Designing a minibinder for the Ig-like domain of mouse striated muscle-specific serine/threonine-protein kinase

Target sequence: PDFLRPLQDLEVGLAKEAMLECQVTGLPYPTISWFHNGHRIQSSDDRRMTQYRDIHRLVFPAVGPQHAGVYKSVIANKLGKAACYAHLYVT

Starting binder sequence: SRRERLRRLRVRARRYLAVIPLEEFIDVLRERMRQRVKRRLAELARRSGPPSAAEIARVAAEELRIYREDAAMVRREFGSQ

Backbone model:
């Protein structure tokens, strides 16, 4: 599997909406996992995992200091894995 | 330019290394290199059709050289941890 468009670093003001987005390809269609500062995360009300077609997002309705740091997306299928990183900087 | 690329790299390194270890940031650089290769080959394919093995090797070698320079600078300038 592969990233057609990987995550990109983001700088966002406190309490603003933000999202980290990637576009994904692969056959079979890969699974995606998200990590924050090395720890796997799950979707939550303040940090939502969404998908529309081949676009995967981590959406922050109101960014707080706890959301800052390094995010990693890992995509995998039986043929392999790929990863990309982005830093969310909260000002 | 090379000077501008290195300036931006230092900013990124400072931000990432505040929260992840050096060797994980080197992995970040490696993954970004892989994505640059893929993007460049896709652009060549759109303009000129499927790239030859030689064109693929040339693009990969160029990006690998840049990655090695960047990783070496980061290790040198940030690398006691």
């Amino acid at each position: 599997p592969d990233f057609l468009r990987p995550l990109q670093d983001l700088e966002v003001g406190l309490a603003k909406e933000a999202m980290l987005e990637c576009q994904v390809t692969g056959l079979p269609y890969p699974t995606i996992s998200w990590f924050h500062n090395g720890h796997r995360i799950q979707s939550s009300d303040d940090r939502r995992m969404t998908q529309y077609r081949d676009i995967h997002r981590l959406v922050f309705p109101a960014v707080g200091p706890q959301h800052a740091g390094v995010y990693k997306s890992v995509i995998a299928n039986k043929l392999g894995k790929a990863a990309c990183y982005a830093h969310l900087y909260v000002t | 330019s090379r000077r501008e690329r290195l300036r931006r790299l230092r900013v990124r390194a400072r931000r990432y290394l505040a929260v992840i270890p050096l060797e994980e940031f080197i992995d970040v650089l490696r993954e970004r290199m892989r994505q640059r290769v893929k993007r460049r080959l896709a652009e060549l394919a759109r303009r000129s059709g499927p790239p030859s093995a030689a064109e693929i090797a040339r693009v990969a070698a160029e990006e690998l050289r840049i990655y090695r320079e960047d990783a070496a600078m980061v290790r040198r300038e940030f690398g006691s941890q």

All structures and binding effects described here were computed, and confirming them would take experiments.

1. The first mutant changed E to D at position 31, in the binder's second helix, and computed binding went down. E31 had only grazed target A83. The shorter side chain kept the negative charge, but no reliable complex could be modelled, and so faint an original contact did not explain the loss. The starting design remained the parent sequence.

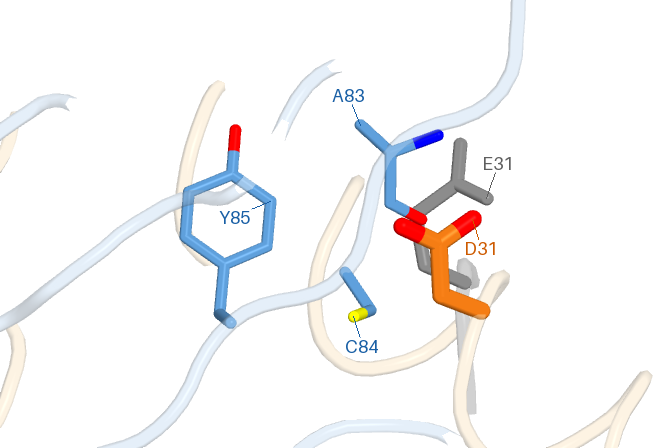
E to D at position 31 near target A83, C84 and Y85, with the old side chain in gray, the new one in orange and target residues in blue. In every panel, a dashed line is a polar contact in that particular model; the text goes by what most predictions agree on, which may be fewer bonds.

2. Changing R to Y at position 12 and R to H at position 15, both in the first helix, was predicted to be harmful. Binder R12 had formed a salt bridge with target D9, which the tyrosine hardly reached. Position 15 gave up its packing and backbone hydrogen bond with target H87, instead hydrogen bonding to and resting against target Y89. Binder D27 also gained contact with target Y85. The new contacts apparently did not repay the lost ones, and neither change was kept.

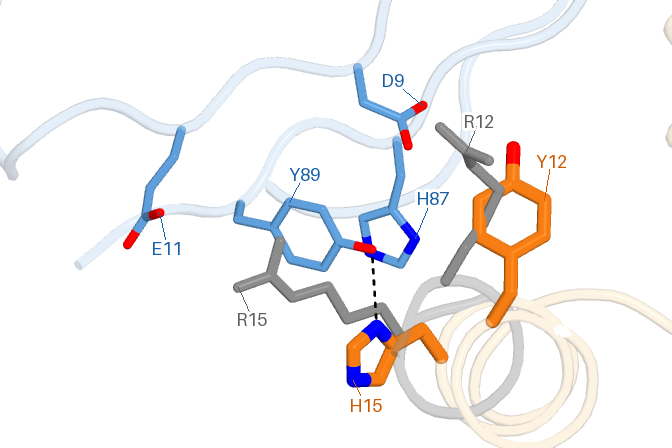
R to Y at position 12 and R to H at position 15, with target D9, E11, H87 and Y89.

3. With K to N at position 38, in the second helix, predicted affinity increased. The lysine's salt bridge with target D2 became a hydrogen bond to the same residue. A short, neutral amide may have been less costly to hold in place than a long, flexible lysine, although the contacts alone did not establish this. The mutant became the parent sequence.

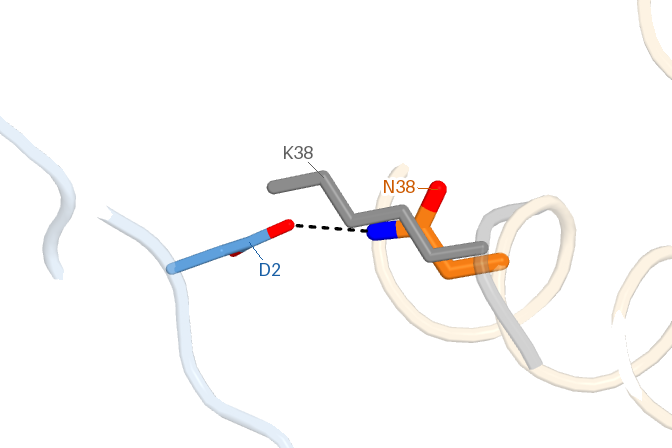
K to N at position 38, beside target D2.

4. A change of V to R at position 28, in the second helix, was expected to reduce affinity greatly. The valine had rested against target Y85, whereas the mutant could not be placed on the target with confidence. Arginine's length, or its positive charge in the neighborhood of target K72, may have suited this site poorly. The parent sequence kept V28.

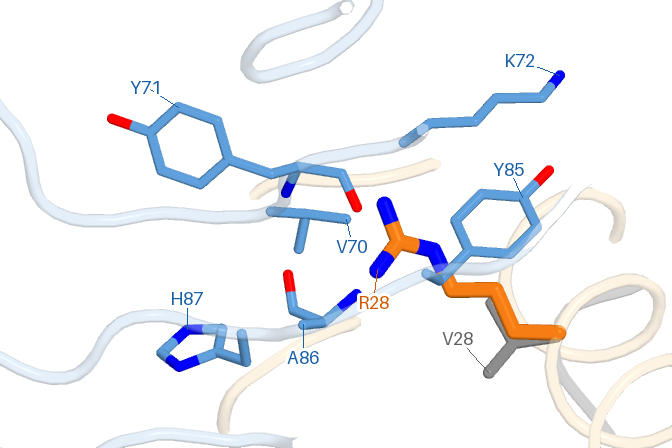
V to R at position 28, overlaid on the parent's pose, with target V70, K72, Y85 and H87.

5. The mutant combining V to H at position 19 with E to W at position 31 was expected to be a weaker binder. In the first helix, H19 preserved the valine's packing against target N37 and V70, reached G69 and hydrogen bonded to N37. Binder W31 lay against target P6, A83 and C84 and hydrogen bonded to the A83 backbone. Elsewhere, binder N38 lost its hydrogen bond to target D2. Fitting the larger side chains may have cost more than their contacts returned, but their effects could not be separated. Both were dropped.

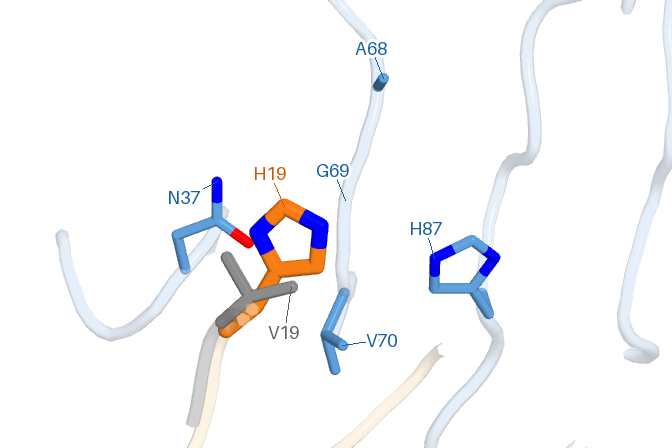
V to H at position 19, among target N37, A68, G69, V70 and H87.

6. Predicted affinity decreased after a change of Y to W at position 16, in the first helix. The tyrosine had packed against target D9, V70, A86 and H87 while hydrogen bonding to D9 and the H87 backbone. Tryptophan retained much of that packing, added target Y85 and hydrogen bonded to H87, but let go of D9. Binder R12 also lost its salt bridge with target D9, and binder R15 lost its salt bridge with target E11 and its contact with H87. A new salt bridge from binder E24 to target K72 seemingly could not offset the disturbance around the larger ring. Y16 stayed.

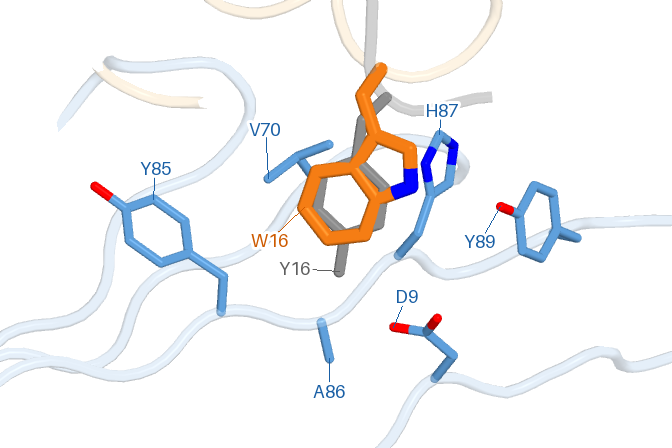
Y to W at position 16, with target D9, V70, Y85, A86 and H87.

7. When R to Y at position 12 was tried alone, computed binding went down sharply. The salt bridge with target D9 gave way to a glancing contact. Binder R15 also came away from target E11 and H87, and binder Y16 from target A86. This suggested that the charge pair helped seat the first helix, a job that a neutral ring could not take over. The change was discarded.

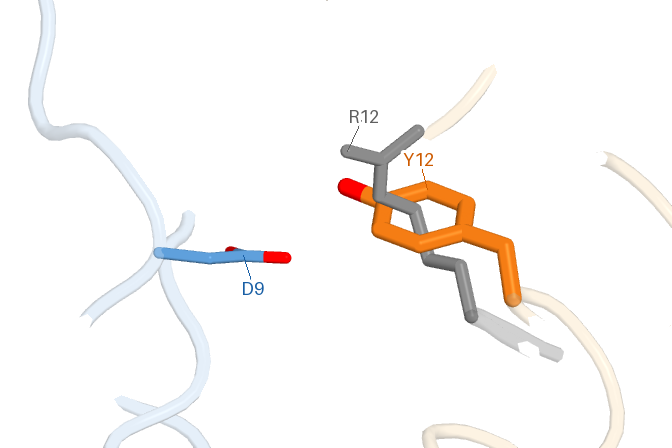
R to Y at position 12, beside target D9.

8. Together, E to Q at position 31 and R to L at position 40 were predicted to be very harmful. In the parent sequence, E31 had only brushed target A83 and Y85, and R40, also in the second helix, had made no lasting target contact. The mutant gave no dependable bound structure, so contacts offered no explanation. An effect on the binder's own fold was possible, but neither change could be singled out, and the pair was set aside.

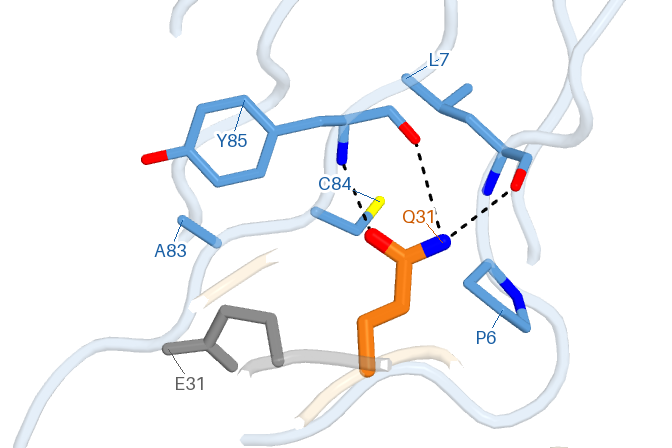
E to Q at position 31, with target P6, L7, A83, C84 and Y85.

9. Changing N to E at position 38 was expected to give a much weaker binder. The asparagine had hydrogen bonded to target D2, while the glutamate found no stable partner, plausibly because the two acidic side chains repelled each other. Farther away, the salt bridge from binder R15 to target E11 disappeared, as did the contact between binder Y16 and target A86. N38 was retained.

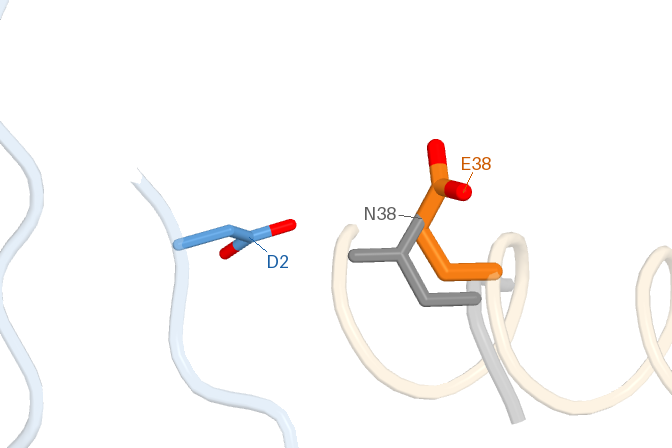
N to E at position 38, beside target D2.

10. With V to Y at position 19 and E to Q at position 31, computed binding went up substantially. Where the valine had touched target N37 and V70, the tyrosine also covered A68, G69 and H87. Binder Q31 settled against target A83 and Y85, which the glutamate had only skimmed. The broad ring and neutral amide probably fitted these surfaces well enough to outweigh the loss of the salt bridge between binder R15 and target E11. Neither change was tested alone, so the credit belonged to the pair, and both entered the parent sequence.

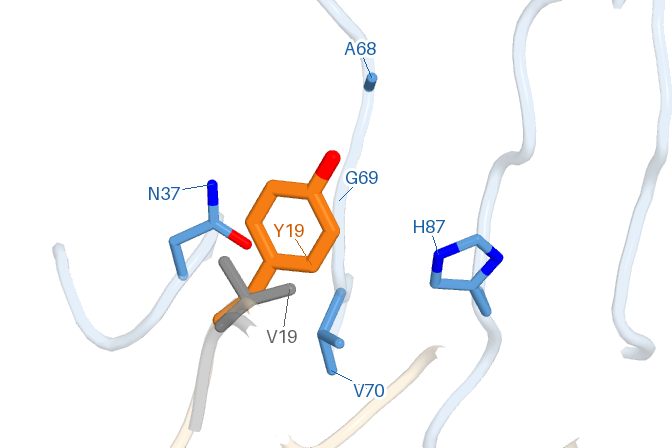
V to Y at position 19, among target N37, A68, G69, V70 and H87.

11. A change of Y to F at position 16 was expected to reduce affinity. Phenylalanine packed against the same target residues, D9, V70, A86 and H87, but without a hydroxyl it lost the hydrogen bonds to D9 and the H87 backbone. Binder E24 also lost its hydrogen bond to target Y85. The hydroxyl therefore appeared to contribute something beyond the ring's packing, and the tyrosine was kept.

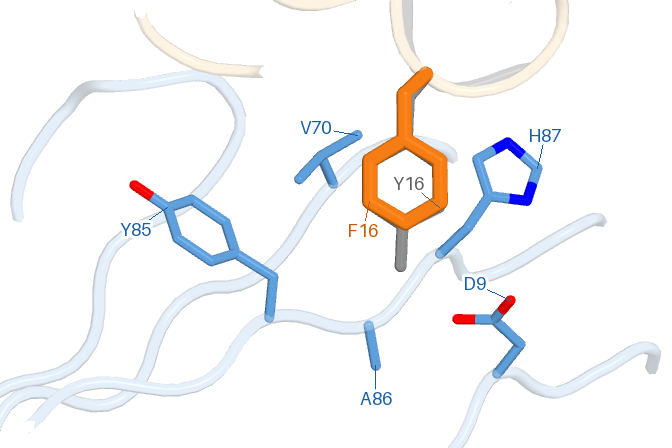
Y to F at position 16, with target D9, V70, Y85, A86 and H87.

12. Changing R to K at position 34, in the second helix, was predicted to be harmless, with no clear gain. The arginine had formed a salt bridge with target D2, while the shorter lysine made no persistent target contact. That bridge seemed dispensable, perhaps because binder N38 still engaged the same aspartate. The parent sequence was left as it was.

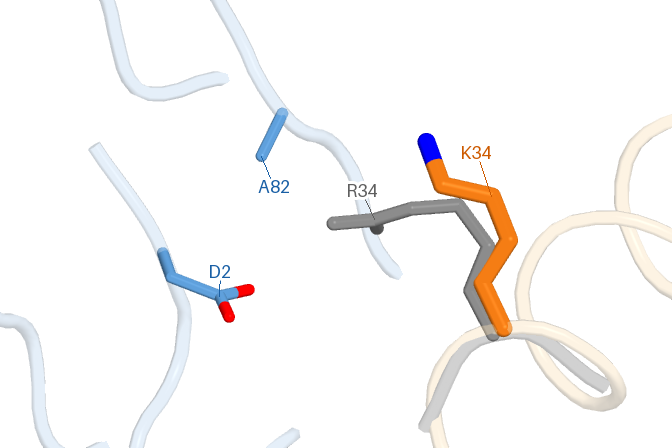
R to K at position 34, with target D2 and A82.

13. Predicted affinity stayed about level with Q to H at position 31 and Q to W at position 35, both in the second helix. Binder H31 kept contact with target A83 but not Y85. Binder W35 preserved the glutamine's packing against target P6 and added both packing and a backbone hydrogen bond with target F3. Meanwhile, binder D27 left target Y85, and binder R34 lost its salt bridge with target D2. Gains and losses may have cancelled, and neither change was carried forward.

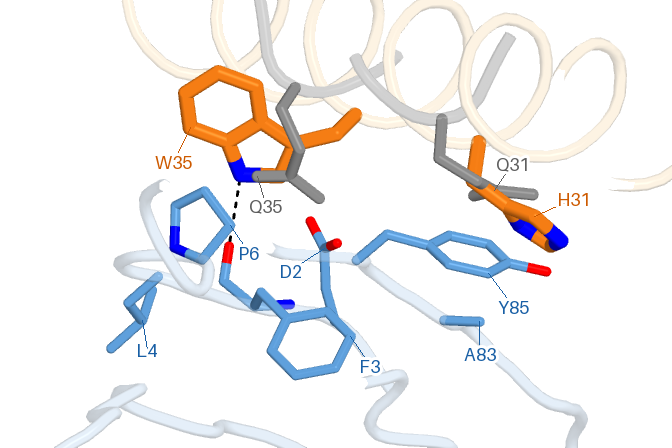
Q to H at position 31 and Q to W at position 35, with target D2, F3, P6, A83 and Y85.

14. Combining Y to F at position 16 with Y to H at position 19 caused a large decrease in predicted affinity. The two tyrosines had shared target V70 and H87, with Y16 extending to target D9 and A86, and Y19 to target N37, A68 and G69. No trustworthy binding arrangement emerged for the mutant. Since F16 alone had been predicted to do less harm, the smaller, more polar ring at position 19 probably added to the damage. Both tyrosines remained.

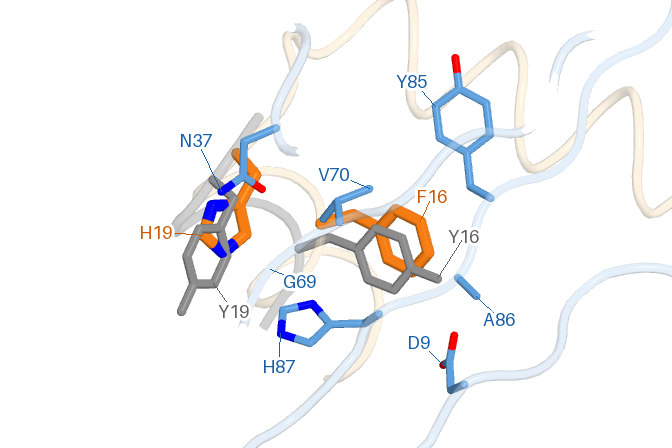
Y to F at position 16 and Y to H at position 19, with target D9, N37, V70 and H87.

15. The mutant carrying R to A at position 15 and E to R at position 24 was expected to be a far weaker binder. Locally, little differed: A15 still touched target H87, and R24, in the second helix, still packed against and hydrogen bonded to target Y85. However, the binder shifted as a whole. Its Y19 lost target A68 and H87, and its loop residue I20 moved from target V70 to Y85. Binder R12 gained packing with target D9, and binder Y16 with target Y85. The altered seating may have caused the loss, though it could not be assigned to either change. Neither was adopted.

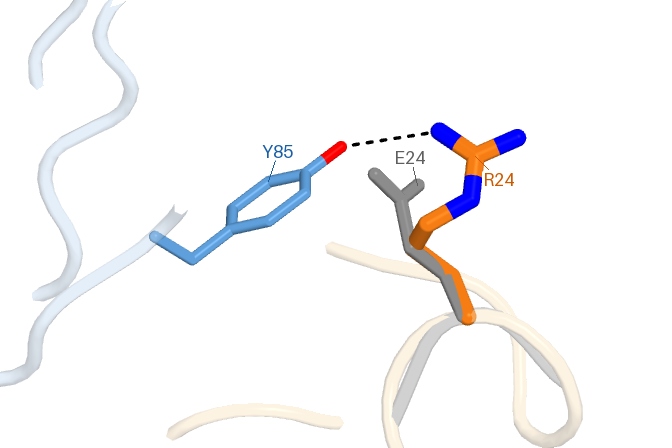
E to R at position 24 beside target Y85, with the parent binder overlaid on the mutant's pose.

16. After V to E at position 28, computed binding was essentially unchanged. Glutamate lay against target Y85 as valine had. Binder Q31 traded its contact with target Y85 for a hydrogen bond to the target A83 backbone, while binder Y16 lost packing with target D9 and binder R34 lost its salt bridge with target D2. The position thus seemed able to accept a charged residue, pointing to size or the sign of the charge as arginine's earlier problem. V28 was retained.

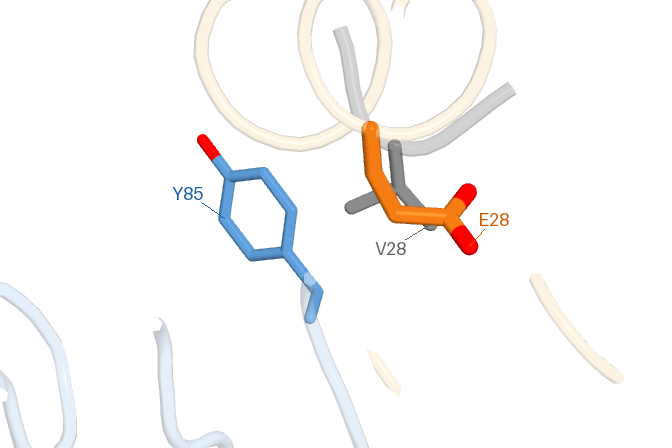
V to E at position 28, beside target Y85.

The best design was mutant 10, which carried V to Y at position 19, E to Q at position 31 and K to N at position 38. Its interface was modelled with confidence, and it was expected to be a far stronger binder than the starting design.

Final binder sequence: SRRERLRRLRVRARRYLAYIPLEEFIDVLRQRMRQRVNRRLAELARRSGPPSAAEIARVAAEELRIYREDAAMVRREFGSQ

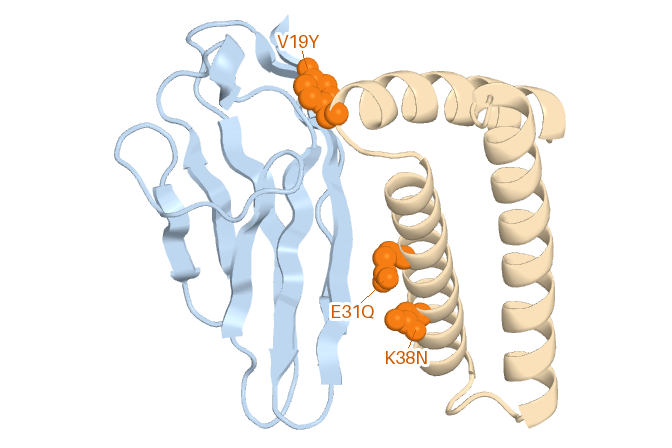
The whole final complex, with the target in pale blue, the binder in pale orange and the side chains that differ from the start as orange spheres.

In the binder's first helix, the predictions favored arginine at position 12 to pair with target D9, and tyrosine at position 16 to combine ring packing with hydrogen bonds to target D9 and the H87 backbone. They also favored a tyrosine at position 19, spread over target N37, A68, G69, V70 and H87, in combination with a neutral glutamine at position 31 against target A83 and Y85. In the second helix, the preferred design surrounded target Y85 with E24, D27 and V28, and offered target D2 a small, neutral hydrogen bond donor at position 38. There was room for E28, K34, or H31 with W35, though without predicted gain.

The predictions argued against tyrosine at binder position 12, phenylalanine or tryptophan at 16, arginine at 28, aspartate at 31 and glutamate at 38. Binder H15, A15, H19, R24, W31 and L40 appeared only in unfavorable pairs, so the case against each was less direct. Overall, extra contacts did not reliably raise predicted affinity, and the models favored added packing that left the existing bonds to target D9 and D2 intact.